Nanobody mutations against antibiotic biosynthesis monooxygenase, worked through one design at a time

The target is an antibiotic biosynthesis monooxygenase from Actinomycetota, possibly one domain of a longer protein, and the binder is a nanobody; residues are numbered sequentially along each chain.

Target sequence: MILEIACIEIAPENHEAFRTAITRAVDQELSASPGFIDFTLHQGIERPEAYQLHIRWETLEDHTIGFRESERFTAWREIIGGFFVAPPSLEHWSTN

Starting nanobody sequence: EVQLVESGGGLVQAGGSLRLSCVASGITISGRTFAWYRQPPGNERDWVATIGNEIISLADSVKGRFTVSRDNAKNTLYLQMNSLEPEDTATYYCWDSVTEIWGQGTLVTVSS

Structure prediction before any mutation:
């Protein structure tokens, strides 16, 4: 089991639209990808323009190959990618 | 295989205009989200604009002065820059939201 933490920054006027879009993107694309376990969205308290996506995967390759190189990833970025004001950054974490 | 190549940069006086191009190869740009970033000398890359399938967004600092467009037949993205200011001096990059590949950049210098 692998935790992906992705950091995204959004323009202030787009927060509500982003929250609606990310809900749809998770429902339509992310949750249908093989190896997906769950998703939670976290907004920064100190930096409210920042969000963290916490995504659990069965394996690292389910994310980095299975989803990342798929047509689902293209559709995922088409739904949410227009909101980014910085390139997303991400890391993977093992669960202990 | 995927490449993005920016062009159209140069030296221009304040108040002038430039049109930047980003030619894509190895991918088709139709319906796909791309962004323009710029890196002022000695600083971090800053977001300038995004062009998606239905959404175009611009940074507050360039709204009303810059526009983005695409020509699918030429597989090319454009950044039209009007009313240029010295603060717009930077290397401009295009970025593909799917592959996360950057172009090499094109330098824009705005003299006062």
């Amino acid at each position: 089991m692998i935790l992906e933490i992705a950091c995204i920054e959004i323009a202030p006027e787009n927060h509500e639209a982003f929250r609606t879009a990310i809900t749809r993107a998770v429902d339509q694309e992310l949750s249908a990808s093989p190896g997906f376990i769950d998703f939670t969205l976290h907004q920064g308290i100190e930096r409210p323009e920042a969000y963290q996506l916490h995504i659990r995967w069965e394996t690292l390759e389910d994310h980095t190959i299975g989803f990342r190189e798929s047509e689902r990833f293209t559709a995922w970025r088409e739904i949410i990618g227009g909101f980014f004001v910085a390139p997303p950054s991400l890391e993977h974490w093992s669960t202990n | 295989e995927v490449q993005l190549v920016e062009s159209g940069g140069g030296l221009v006086q304040a108040g002038g205009s430039l049109r930047l191009s980003c030619v894509a190869s190895g991918i088709t740009i139709s319906g796909r989200t791309f962004a323009w970033y710029r890196q002022p000398p000695g600083n971090e890359r800053d977001w300038v604009a995004t062009i998606g399938n239905e959404i175009i967004s611009l940074a507050d600092s360039v709204k009303g002065r810059f526009t983005v467009s695409r020509d699918n037949a030429k597989n090319t993205l454009y950044l039209q820059m009007n009313s240029l200011e010295p603060e717009d001096t930077a290397t401009y990059y295009c970025w593909d939201s799917v592959t996360e590949i950057w172009g090499q950049g094109t330098l824009v210098t705005v003299s006062s």

Every structure, contact and effect on binding described here was computed by a structure prediction model, and none was measured in a laboratory.

What happens if Ser97, in the nanobody's CDR3, becomes a much larger, positively charged residue through S97R? The design ranks far lower than the start, which remains the running best. Ser97 uses its backbone to hydrogen-bond to the target's Arg77. With Arg97 the model finds no placement it can trust, so there are no new contacts to compare. A likely reason is that a long, positive side chain is poorly suited to a spot beside the target's own positive Arg77.

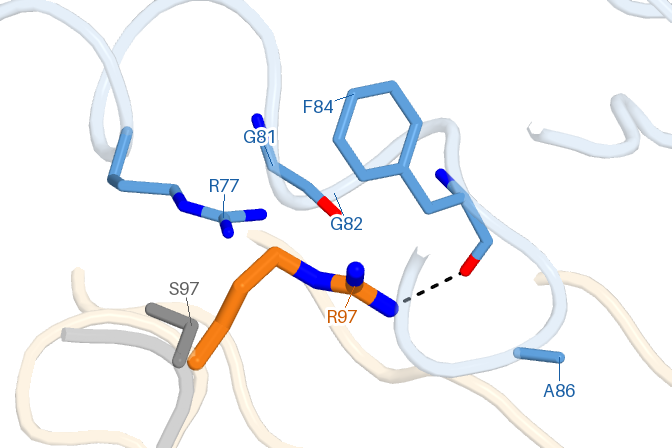
Close-up of S97R, with the old side chain in gray, the new one in orange and the target's Arg77, Gly81, Gly82, Phe84 and Ala86 in blue. Dashes in these pictures mark polar contacts in a single prediction; some don't hold up in repeat predictions, and the text doesn't count them.

Can CDR3 take on more polar character if S97Q is combined with its neighbor V98E? The calculation disfavors this pair, and the starting design stays in front. Gln97 does gain hydrogen bonds to Arg77 and to the backbone of Gly81, while Glu98 keeps Val98's place against Phe73 and Thr74 and adds a hydrogen bond to Thr74. Elsewhere, though, the binder's Trp95 loses its contacts with Phe84 and Pro88, and Tyr37 loses Ala86. The new polar bonds probably do not repay that lost hydrophobic contact, but the two mutations cannot be judged separately.

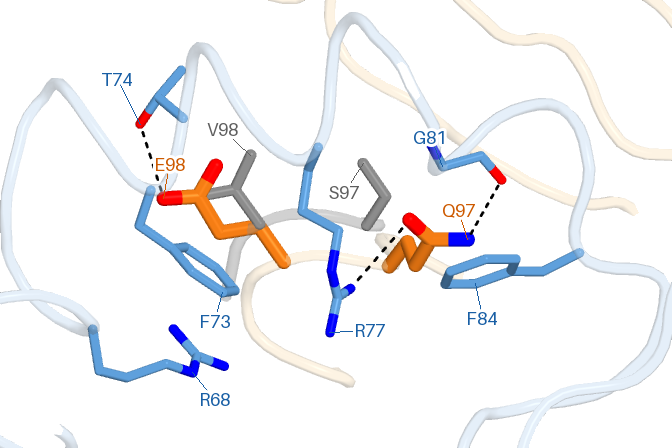
Close-up of V98E and S97Q, with the target's Arg68, Phe73, Thr74, Arg77, Gly81 and Phe84.

Would a large aromatic residue and a greasy neighbor serve CDR3 better, as in V98Y + T99I? Predicted binding is far weaker, so the running best is again unchanged. Val98 had been lying against Phe73 and Thr74, with its backbone hydrogen-bonded to Arg68, and Thr99 had only brushed Arg68. The model gives no dependable placement for the double mutant. Tyr98 may simply be too big for the space Val98 fills, though nothing here shows which mutation does the harm.

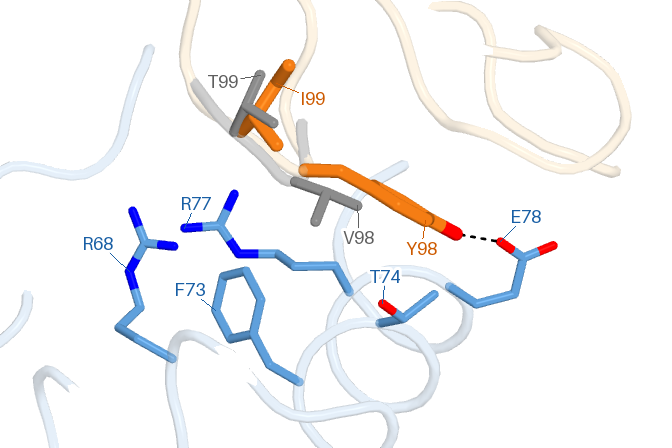
Close-up of V98Y and T99I, with the target's Arg68, Phe73, Thr74, Arg77 and Glu78.

What do two modest swaps do, T28S in CDR1 and I55L in CDR2? This design outperforms the start in silico and becomes the new running best. Residue 28 has no lasting contact with the target before or after. Ile55 had none either, but Leu55 now rests against the target's Gly82 and Phe83. That added hydrophobic contact is the likelier source of the gain, although the mutations were made together.

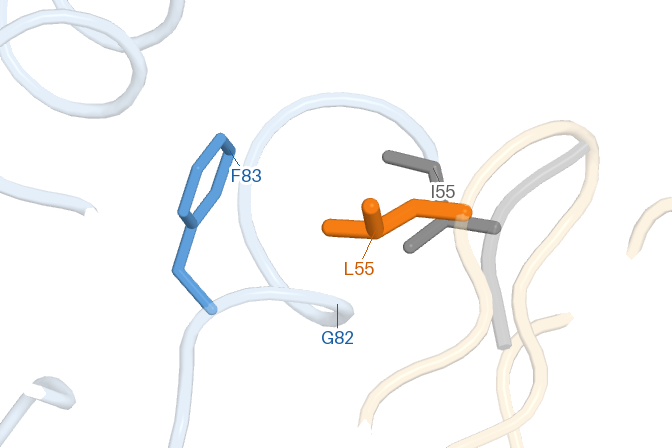
Close-up of I55L, with the target's Gly82 and Phe83.

Does a negative charge at the tip of CDR1 matter, if Gly31 is changed by G31D? The calculation sees essentially no difference, and the running best is kept. Both Gly31 and Asp31 come no nearer than the fringe of the target's Glu78. Two contacts drop out nearby, Thr33 with Gly81 and Leu55 with Phe83, yet the ranking hardly moves, and the contacts do not say why. The position itself is probably too remote for its charge to count for much.

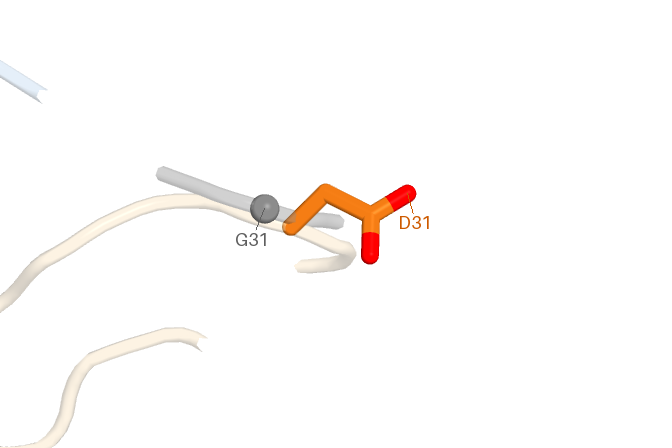
Close-up of G31D, where no target residue is close enough to be drawn.

Two residues further along CDR1, what does the rigid, nonpolar proline of T33P do? It ranks higher than the running best and takes its place. Thr33 touched only Gly81, whereas Pro33 lies against Arg77, Glu78 and Gly81. Around it, Thr50 gains a hydrogen bond to the backbone of Phe84, Ser57 one to Asn14, and Glu100 a salt bridge with Arg68, while Asp60 no longer sits close to the like-charged Glu13. Leu55 does give up Gly82. As this is a single mutation, the gain belongs to Pro33, plausibly because its nonpolar surface covers more of the target.

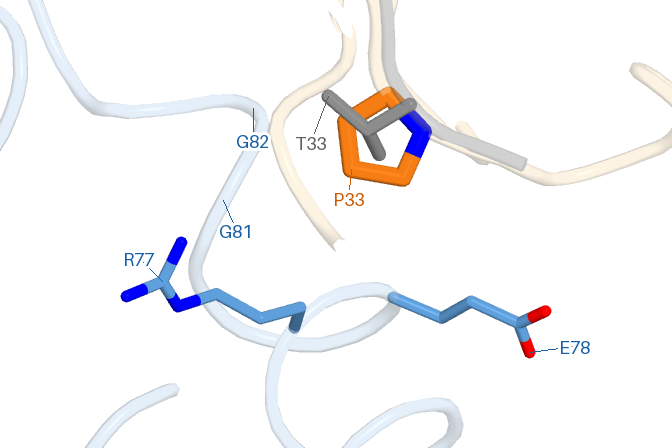
Close-up of T33P, with the target's Arg77, Glu78, Gly81 and Gly82.

What if CDR2 gains a positive charge and CDR3 loses a hydroxyl, through N53K + S97A? The pair is favored by the calculation and is carried forward as the new running best. Asn53 had only grazed Glu78, and Lys53 has no lasting contact at all. Ala97 keeps the backbone hydrogen bond to Arg77 and also rests against Phe84. A small nonpolar side chain suits that aromatic neighbor, so S97A is the more likely contributor, but the pair does not prove it.

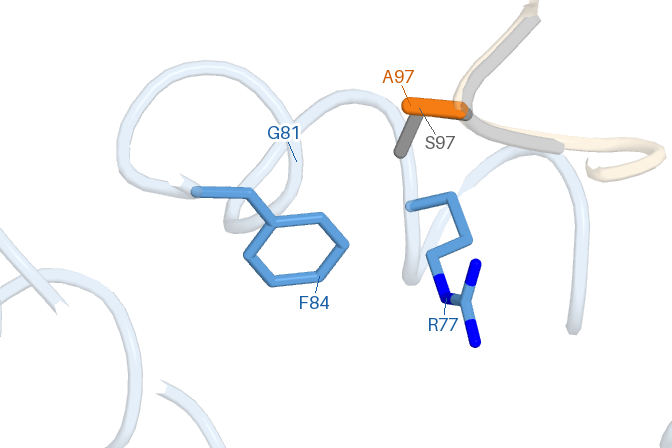
Close-up of S97A, with the target's Arg77, Gly81 and Phe84.

Is there room for an aromatic ring in CDR2 if L55F is made while position 97 returns to serine through A97S? This design underperforms the running best, which stays in place. Phe55 touches Gly82 and Phe83 but not Asn14, which Leu55 had reached alongside Phe83. Ser97 keeps its backbone bond to Arg77 but trades Phe84 for Gly81, and Thr50 loses its hydrogen bond to the backbone of Phe84. Losing the nonpolar contact between residue 97 and Phe84 may contribute, but the share of each mutation is unknown.

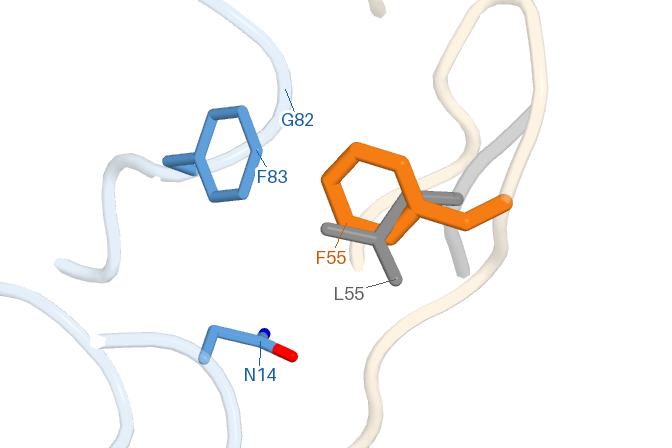
Close-up of L55F, with the target's Asn14, Gly82 and Phe83.

How much does the interface notice two conservative changes, S57T in CDR2 and V98M in CDR3? Predicted binding is about the same, and the running best is not replaced. Thr57 keeps Ser57's hydrogen bond to Asn14, and Met98 covers Thr74 and Arg77 just as Val98 does in the running best. Glu100 gains contact with Pro88 but loses its salt bridge with Arg68, and Pro33 loses Arg77. Keeping the hydroxyl at 57 and a nonpolar side chain at 98 probably explains the near-level result.

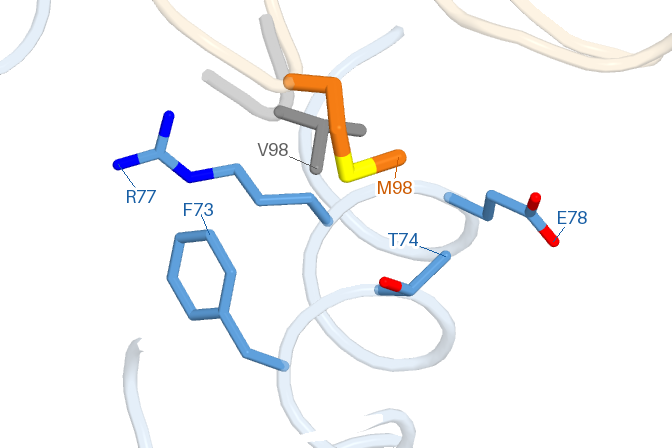
Close-up of V98M, with the target's Phe73, Thr74, Arg77 and Glu78.

Can the positive charge in CDR1 be kept in a different form by R32K while leucine gives way to its isomer through L55I? The design ranks lower, so the running best holds. Lys32 sits against Glu78, where Arg32 had only skimmed Glu78 and Thr74. Ile55 still meets Phe83 but no longer Asn14. The different shape of isoleucine may cover this patch less well, though R32K could also be part of the loss.

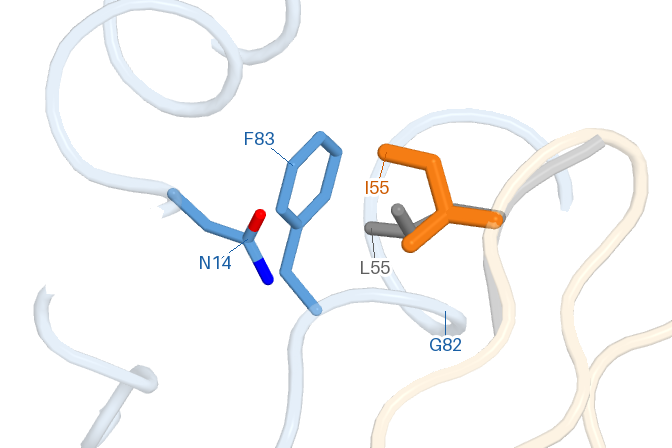
Close-up of L55I, with the target's Asn14, Gly82 and Phe83.

Would more hydrophobic bulk in CDR2 help, with G52L and S57F together? Predicted binding is weaker, and the running best is retained. On paper the mutations add contact: Leu52 lies on Gly82 and Phe83, and Phe57 on Asn14, Gly82 and Phe83. The price is Ser57's hydrogen bond to Asn14, Thr50's bond to the backbone of Phe84, and the contacts of Leu55 with Phe83 and Pro33 with Arg77. The added bulk probably displaces interactions that were already working.

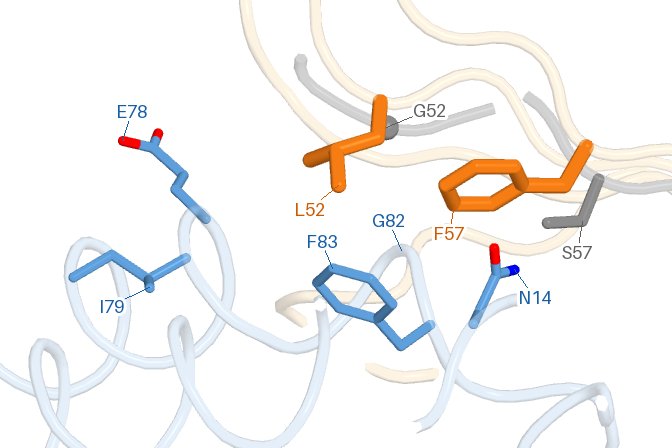
Close-up of S57F and G52L, with the target's Asn14, Glu78, Ile79, Gly82 and Phe83.

What if the charge at CDR3's Glu100 is reversed by E100R? The calculation strongly disfavors it, and the running best is untouched. Glu100 forms salt bridges with two target arginines, Arg68 and Arg77. Arg100 cannot form them, and the model offers no trustworthy placement for the new side chain. The simplest inference is charge repulsion: a third positive residue is being added where two already sit.

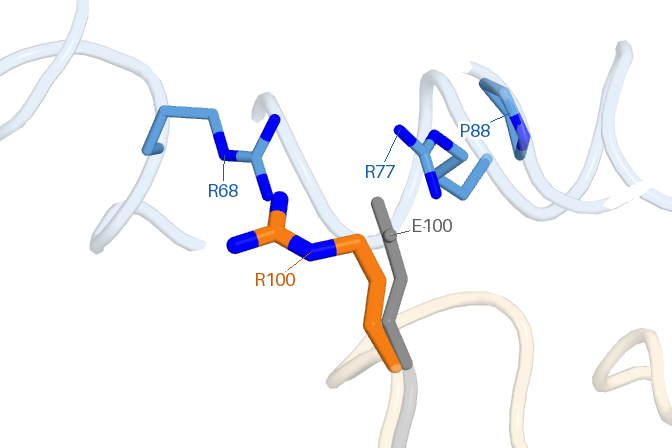
Close-up of E100R, the variant laid onto the earlier design's pose, with the target's Arg68, Arg77 and Pro88.

Suppose the negative charge is kept but shortened by E100D, while a large CDR3 aromatic is trimmed by W95F: does the interface hold? This design underperforms in silico, leaving the running best as it was. Asp100 retains both salt bridges, to Arg68 and Arg77. Trp95 had lain across Phe84, Pro87 and Pro88, whereas Phe95 makes only slight contact with Pro87. The smaller ring's lost coverage is the probable cause, although E100D is not cleared by this test.

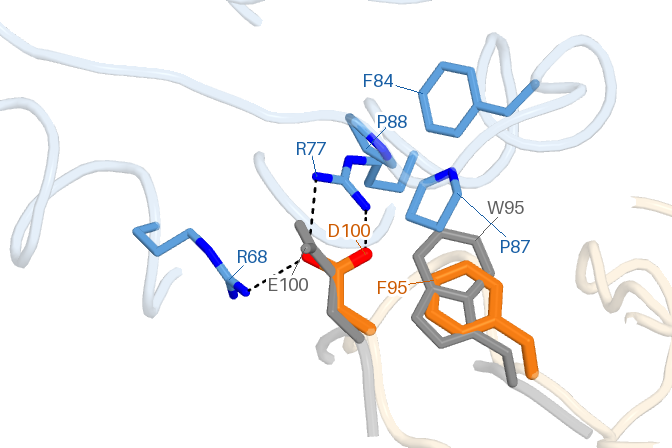
Close-up of E100D and W95F, with the target's Arg68, Arg77, Phe84, Pro87 and Pro88.

What follows when CDR1's proline becomes acidic and CDR3 receives a proline instead, in P33D + V98P? The design ranks far lower, and the running best stays. Pro33 had covered Arg77, Glu78 and Gly81, and Val98 had covered Thr74 and Arg77. Neither replacement is placed with any confidence. Asp33 would bring a negative charge near the target's Glu78, which may be part of the trouble, but the two mutations remain entangled.

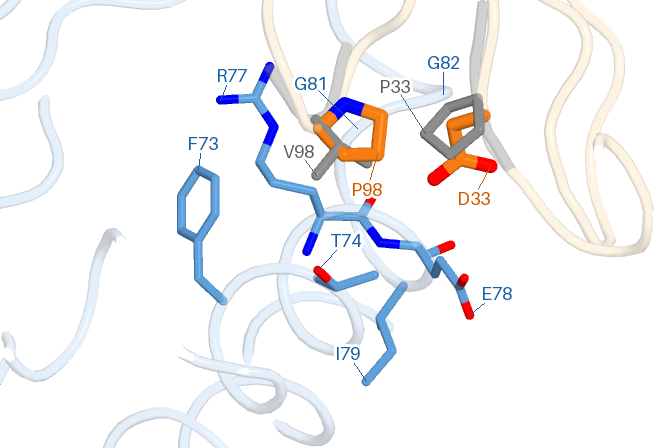
Close-up of P33D and V98P, with the target's Phe73, Thr74, Arg77, Glu78, Ile79, Gly81 and Gly82.

Is any nonpolar side chain good enough at position 33, or does P33I behave differently? Predicted binding is far weaker, and proline remains in the running best. Ile33 still touches Glu78 and Gly81, and adds Gly82, but loses Arg77. Three neighboring interactions also go: Thr50 with the backbone of Phe84, Leu55 with Phe83, and Ser57 with Asn14. Being nonpolar is evidently not enough here; isoleucine's different shape may disturb the neighbors, though the contacts do not fully account for so large a drop.

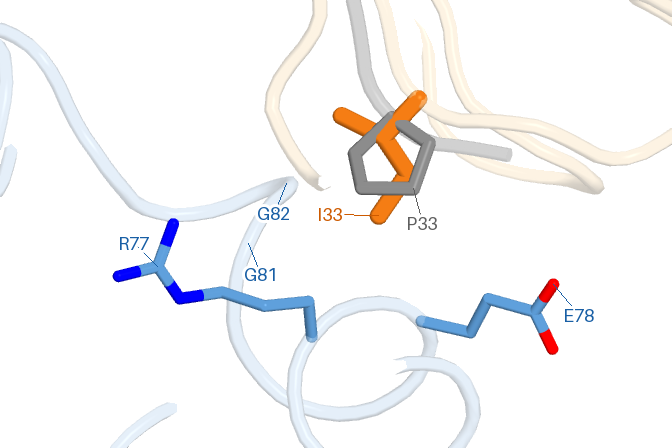
Close-up of P33I, with the target's Arg77, Glu78, Gly81 and Gly82.

Can position 97 profit from a longer polar side chain, in A97Q + G31A? The calculation disfavors the pair by a wide margin, and the running best is kept. Gln97 preserves the backbone bond to Arg77, still meets Phe84, and gains Gly81 both by contact and by a hydrogen bond to its backbone. Meanwhile Trp95 loses Phe84 and Val98 loses Arg77. Ala31, like Gly31, stays at the edge of Glu78. The larger side chain may crowd its CDR3 neighbors, but the contacts alone do not explain the size of the fall.

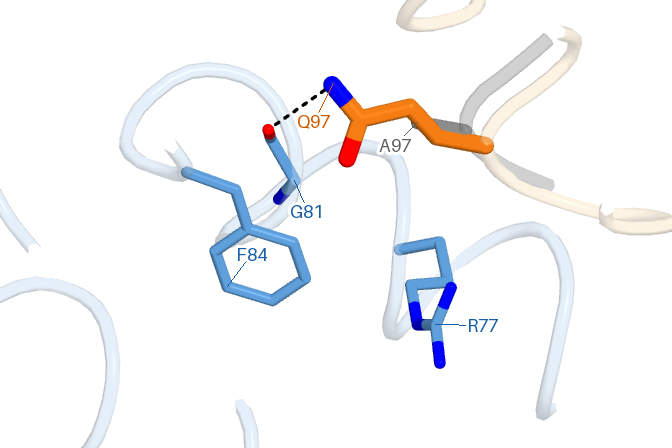
Close-up of A97Q, with the target's Arg77, Gly81 and Phe84.

The overall best is therefore the design that introduced N53K + S97A, which also carries T28S, I55L and T33P. It ranks far higher than the start, and its predicted interface is confident.

Final nanobody sequence: EVQLVESGGGLVQAGGSLRLSCVASGISISGRPFAWYRQPPGNERDWVATIGKELISLADSVKGRFTVSRDNAKNTLYLQMNSLEPEDTATYYCWDAVTEIWGQGTLVTVSS

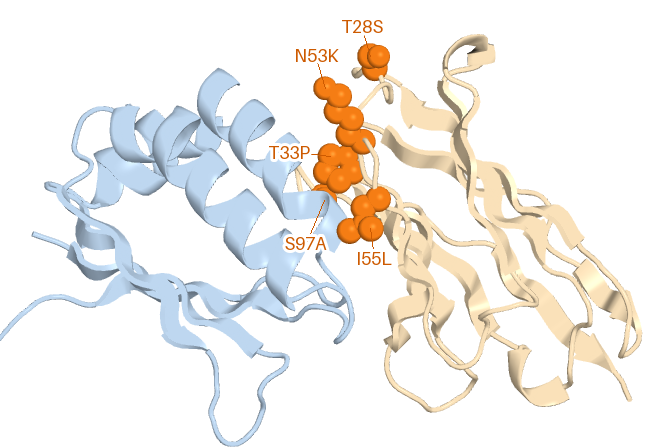
The whole final complex, with the target in pale blue, the binder in pale orange and the side chains that differ from the start as orange spheres.

What does this target want from a binder? The predictions favor a largely nonpolar surface over the stretch from Gly81 to Pro88, anchored by charge at its edges. On the binder, Trp95 should stay large and aromatic to cover Phe84, Pro87 and Pro88; the one smaller ring tried there fared worse, though alongside E100D. Position 100 needs a negative charge facing Arg68 and Arg77, and reversing it is strongly disfavored. Glutamate is the safer choice, since aspartate was tried only in a losing pair.

Position 33 favors proline specifically: threonine ranks lower and isoleucine far lower. Position 97 favors a small residue, best of all alanine, whose backbone bonds to Arg77. Arginine fails there on its own, and glutamine loses in both pairs that contain it. Leucine looks best at 55, with the caveat that isoleucine and phenylalanine were each tested beside another mutation. At 57, a small hydroxyl residue that can bond to Asn14 is favored, and at 98 a modest nonpolar one, with valine and methionine about equal in the pair tested.

Tyr37, Trp47, Thr50, Lys63 and Trp102 were never mutated, so their value is inferred from contacts alone: Lys63 pairs with Glu13, Thr50 meets Gly82 and Phe84, and the three aromatics cover Val85, Ala86 and Pro87. The predictions advise against placing positive charge beside Arg68 and Arg77, and against adding bulk or polar bonds that cost existing contacts. A new contact is worth having only if its neighbors keep theirs.